How does a small protein grip a surface where an exposed strand edge and hydrophobic side chains lie among charges of both signs? That is the problem posed by this site on phosphopantetheine adenylyltransferase from the Terrabacteria group, an enzyme of coenzyme A biosynthesis.

The target sequence: MTVAVLPASYDPITSGHVDIIKRAAHLFDRLIVAVYAHNRRKKNVLFGLDERLAMVRESLEDVQNADVMPFEGLVVDFAKAQGAQVLVRGLRAISDFEYEYQQANLNRKMSPSLEVISMFASLEYGPLSSSIVKEIAENGGDVKDFVPEPVNRRLREKYGVISR

The starting design, an 87-residue minibinder: MLEEIFAILRRYRALDPSIDYLIRFDPEGYVSIDVVGRNAERIREVAEELSRLLGMSAKPYTSPDGKKFEIVFYAPEEEATRKWFGR

Each candidate makes substitutions in the best design so far. All structures and effects on binding are computed estimates, and only experiments could confirm them.

## Arginine 10

In the binder's first helix, Arg10 forms a salt bridge with target Glu115. What happens when p.Arg10Glu reverses its charge?

The modelled interface deteriorates sharply, and no reliable bound arrangement emerges. Repulsion between two carboxylates probably replaces the attraction.

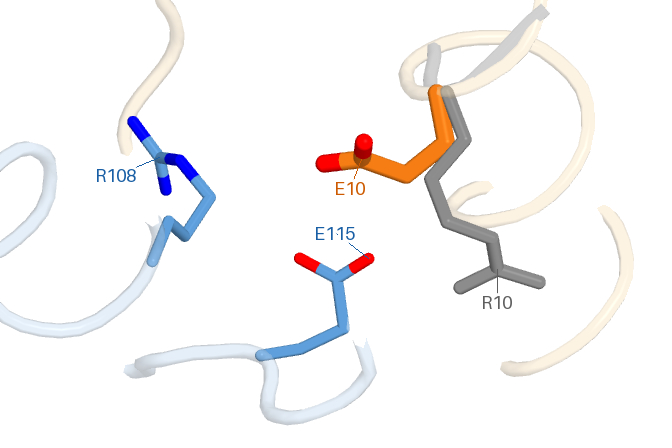
The p.Arg10Glu substitution, with the old side chain gray, the new one orange, and target Arg108 and Glu115 blue. Only one of the repeated predictions is pictured each time, with dashes for its possible hydrogen bonds; the discussion ignores those that don't recur across predictions.

## Arginine 87

The binder's terminal Arg87 rests against target Leu27 and Phe28, pairs with Asp29, and hydrogen-bonds to Thr2 and the Leu27 backbone. How does p.Arg87Gln fare?

The modelled interface deteriorates. Gln87 only grazes target His26, suggesting that this network needs arginine's reach and charge.

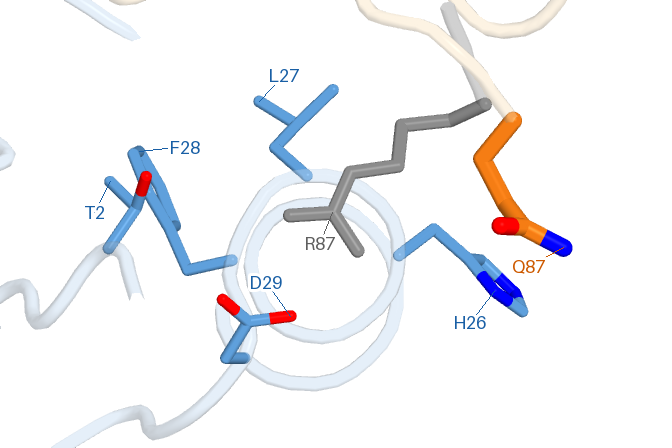
The p.Arg87Gln substitution near target Thr2, His26, Leu27, Phe28 and Asp29.

## Glutamate 77

Glu77, in the binder's third helix, makes a salt bridge with target Arg23. What does neutralizing it with p.Glu77Gln do?

This candidate's modelled interface deteriorates. Gln77 hydrogen-bonds to the same arginine, but a neutral amide apparently cannot match the charge pair.

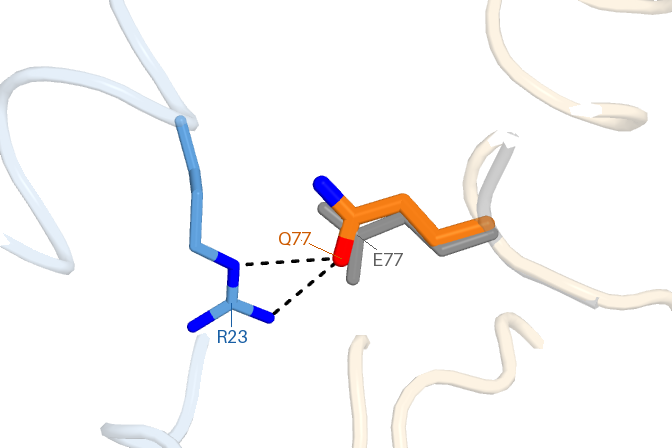
The p.Glu77Gln substitution beside target Arg23.

## Positions 10 and 25

Binder Arg10 pairs with target Glu115. Phe25, on the binder's first strand, nestles against target Leu27, Ile117 and Met119 and shares backbone hydrogen bonds with Ser118 and Phe120. What follows from p.Arg10Trp with p.Phe25Leu?

The modelled interface deteriorates severely, and the binder cannot be placed with confidence. The lost charge, the smaller hydrophobic side chain at 25, or both could be responsible.

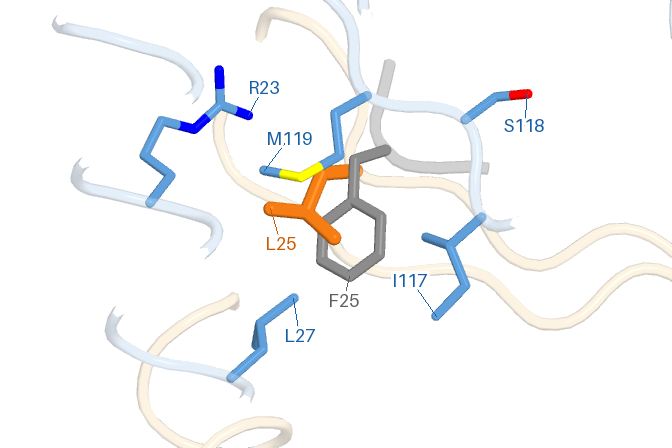
The p.Phe25Leu substitution near target Arg23, Leu27, Ile117, Ser118 and Met119.

## Glutamate 28

Glu28, in a binder loop, just brushes target Leu123. Does p.Glu28Arg matter?

It does: the modelled interface improves, and Arg28 is carried forward. Its contact with that leucine is equally faint, so the contacts do not explain the gain.

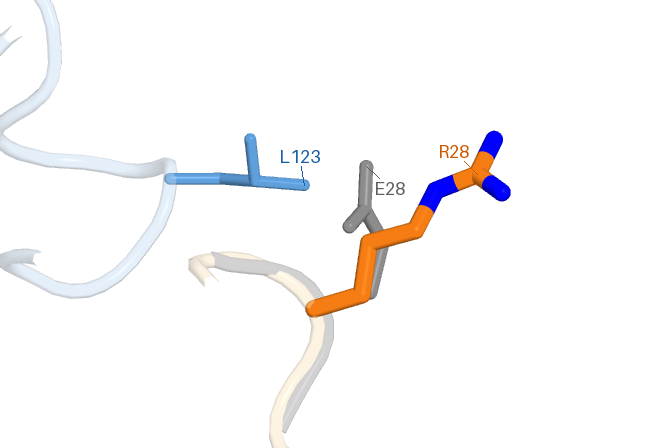
The p.Glu28Arg substitution beside target Leu123.

## Glutamate 3

Glu3, in the binder's first helix, leans on target Thr2. What comes of p.Glu3Thr?

The modelled interface holds about steady, and Glu3 stays. Thr3 scarcely reaches the target threonine, and some other contacts lapse, including binder Arg24's salt bridge with target Glu100. These losses seem tolerable.

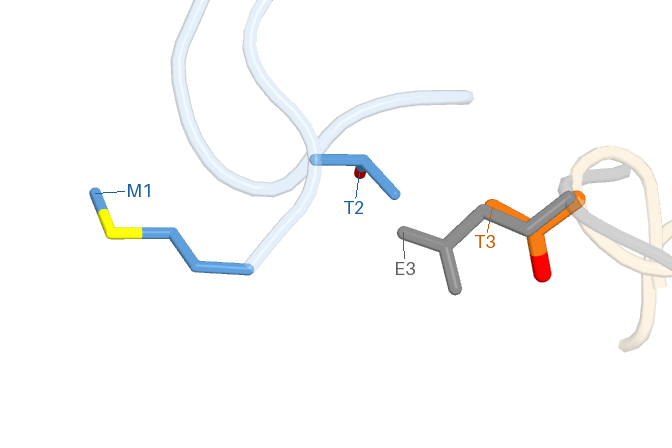
The p.Glu3Thr substitution near target Met1 and Thr2.

## Phenylalanine 6

On the same helix, Phe6 touches target Glu115 and Ile117. What does adding a hydroxyl through p.Phe6Tyr change?

The modelled interface improves, so Tyr6 joins the best design so far. It keeps only the Glu115 contact, while binder Phe85 gains target Ile117 and binder Leu22 trades target Phe97 for Ser118. A more polar ring may better suit its charged neighbour.

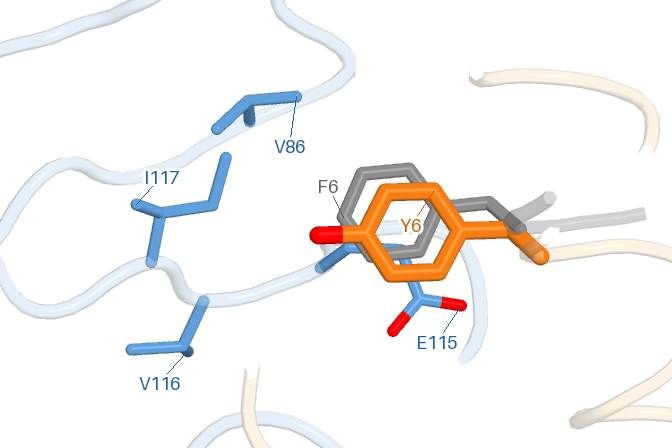
The p.Phe6Tyr substitution near target Val86, Glu115, Val116 and Ile117.

## Positions 6 and 24

Binder Tyr6 touches target Glu115, while Arg24, on the binder's first strand, lies against target Phe97 and Phe120 and pairs with Glu100. How do p.Tyr6Val and p.Arg24Met fare together?

With both, the modelled interface deteriorates. Val6 still touches target Glu115, and Met24 keeps both phenylalanines and adds target Ser118, but has no salt bridge. Losing either the ring or the charge might be the cause.

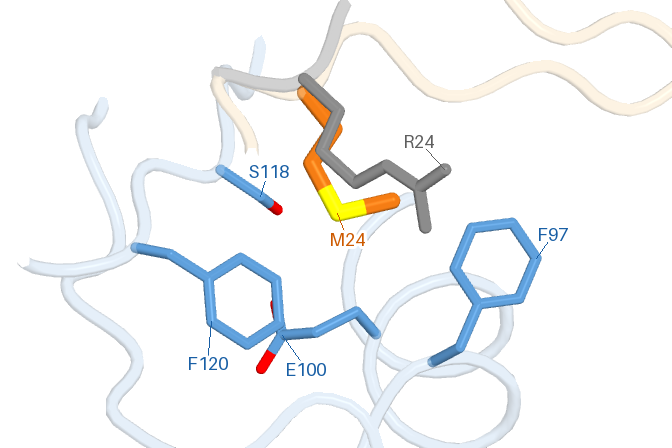
The p.Arg24Met substitution near target Phe97, Glu100, Ser118 and Phe120.

## Isoleucine 23

Ile23, on the same binder strand, contacts target Ile117 and bonds backbone to backbone with Ser118. What if p.Ile23Val trims one carbon?

The modelled interface deteriorates. Val23 retains both interactions, but among other shifts, binder Leu22 leaves target Ser118 and binder Phe85 leaves target Ile117. Isoleucine's bulk may support the surrounding packing.

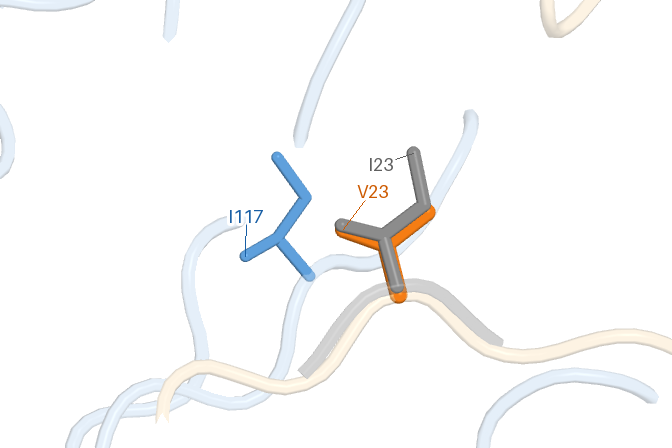
The p.Ile23Val substitution beside target Ile117.

## Arginine 28

The binder's loop residue Arg28 only skims target Leu123. With Tyr6 now present, what does restoring glutamate through p.Arg28Glu do?

The modelled interface deteriorates greatly. Glu28 skims the same leucine, and contacts elsewhere are both gained and lost. Longer-range electrostatics might favor arginine in both comparisons, though no direct contact shows this.

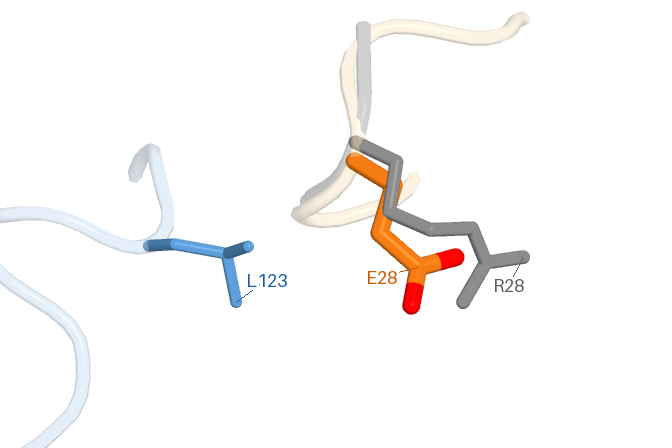
The p.Arg28Glu substitution beside target Leu123.

## Positions 34 and 74

Asp34, on the binder's second strand, touches target Tyr101, while Tyr74, on its fourth, has no stable target contact. What do p.Asp34Asn and p.Tyr74Arg bring?

The modelled interface improves, and both are kept. Asn34 touches target Phe97 as well as Tyr101, whereas Arg74 finds no steady partner. A neutral amide may suit these rings, or the more positive overall charge may help, but neither substitution is tested alone.

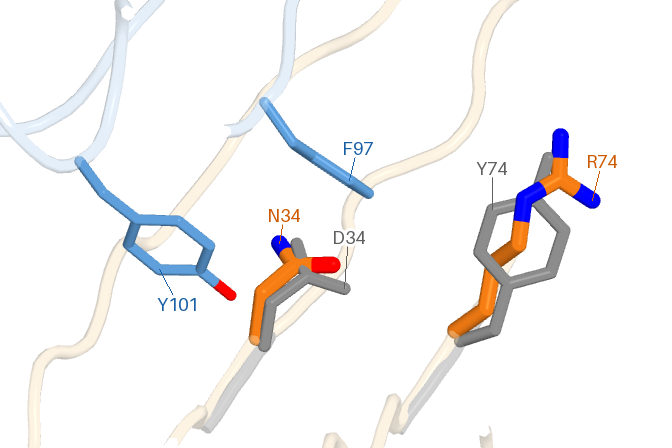
The p.Asp34Asn and p.Tyr74Arg substitutions, with target Phe97 and Tyr101.

## Arginine 13

Arg13, in the binder's first helix, hydrogen-bonds to target Asn105 but sits near the like charge of target Arg108. How does p.Arg13Leu shift the balance?

The modelled interface is essentially unchanged, and Arg13 remains. Leu13 makes only glancing contact with target Arg108, so relief from repulsion may offset the lost hydrogen bond.

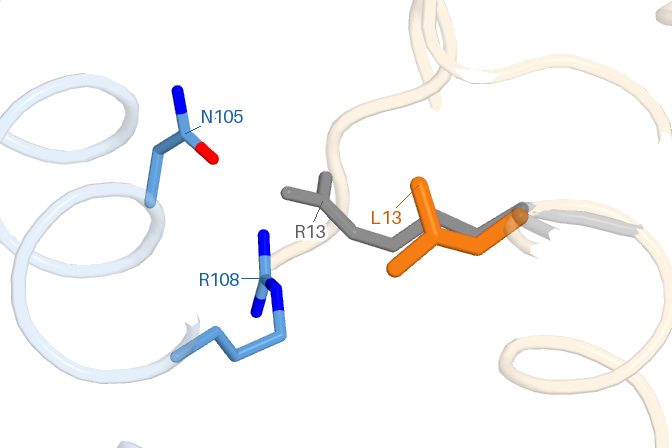
The p.Arg13Leu substitution near target Asn105 and Arg108.

## Positions 25 and 68

Binder Phe25 sits against target Leu27, Ile117 and Met119, and Lys68, in a binder loop, pairs with target Glu98. What results from p.Phe25Trp with p.Lys68Gln?

Here the modelled interface deteriorates sharply. Trp25 keeps the old packing and backbone bonds, but Gln68 loses its partner, and binder Tyr21 loses a backbone hydrogen bond to target Arg108. The larger ring may disturb the strand, or the salt bridge may be important; the effects cannot be separated.

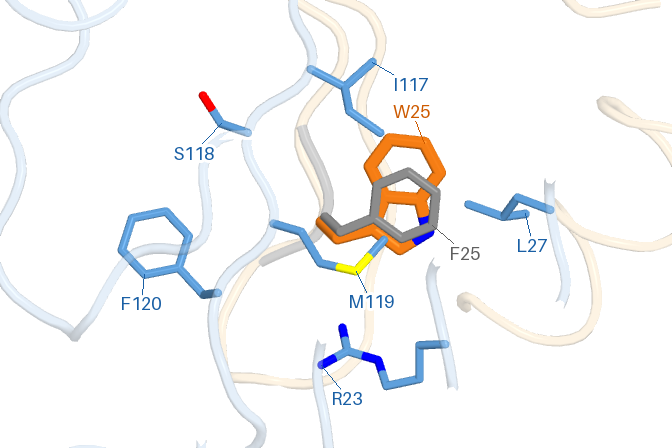
The p.Phe25Trp substitution near target Leu27, Ile117, Met119 and Phe120.

## Leucine 22

From the binder's first strand, Leu22 presses against target Glu100, Tyr101 and Ser118. How does the site respond to p.Leu22Gln?

The modelled interface deteriorates severely. Gln22 has no lasting target contact, and binder Arg13, Pro27 and Arg28 also lose interactions. Burying a polar amide here probably costs too much.

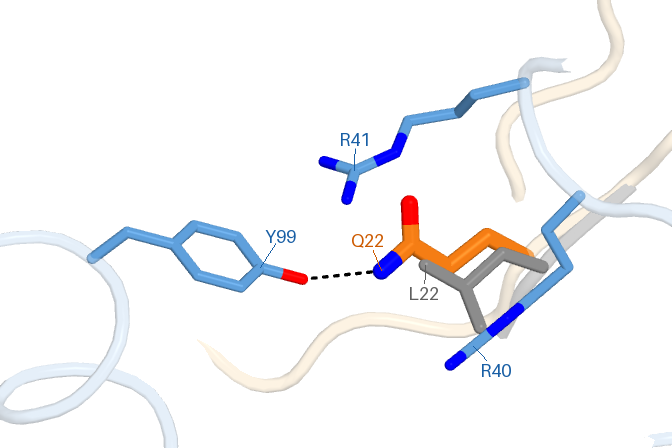
The p.Leu22Gln substitution, with the old binder overlaid on the new pose near target Arg40, Arg41 and Tyr99.

## Glutamate 70

Glu70, on the binder's fourth strand, hydrogen-bonds to target Tyr101. What does p.Glu70Arg do?

It leaves the modelled interface about level and is not adopted. Arg70 lies against target Phe97 instead, perhaps an even exchange.

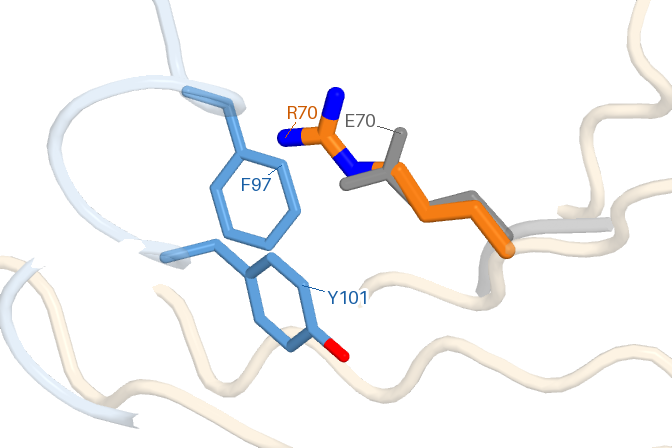
The p.Glu70Arg substitution near target Phe97 and Tyr101.

## What this target asks of a binder

The best design overall carries p.Phe6Tyr, p.Glu28Arg, p.Asp34Asn and p.Tyr74Arg. Its modelled interface improves greatly on the start and is predicted with confidence.

Its sequence: MLEEIYAILRRYRALDPSIDYLIRFDPRGYVSINVVGRNAERIREVAEELSRLLGMSAKPYTSPDGKKFEIVFRAPEEEATRKWFGR

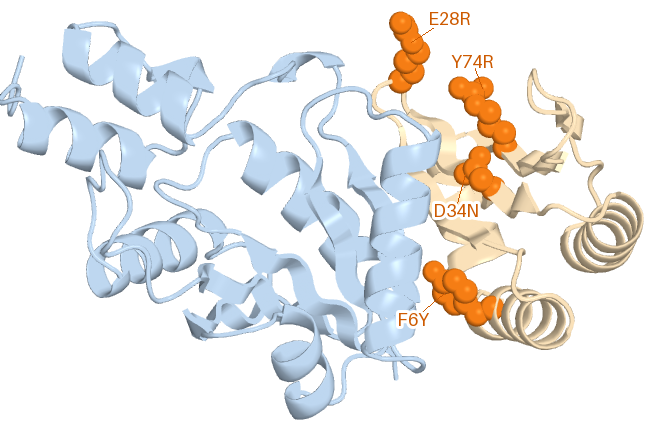
The final complex, with the target pale blue, the binder pale orange, and side chains that differ from the start as orange spheres.

The predictions favor a binder strand whose backbone, at positions 23 and 25, pairs with target Ser118 and Phe120. Its side chains should be hydrophobic and well fitted: leucine at 22, isoleucine at 23 and probably phenylalanine at 25, which is only varied alongside other substitutions.

Around this core, they favor complementary charges, with binder Arg10, Glu77 and Arg87 facing target Glu115, Arg23 and Asp29. Evidence for the salt bridges of binder Arg24 and Lys68 is less clear. The binder also models better with tyrosine at 6, arginine at 28, and Asn34 together with Arg74, while positions 3, 13 and 70 tolerate the changes tried.

For predicted binding, avoid a polar side chain at 22, a smaller one at 23, acids at 10 or 28, and neutral replacements at 77 or 87.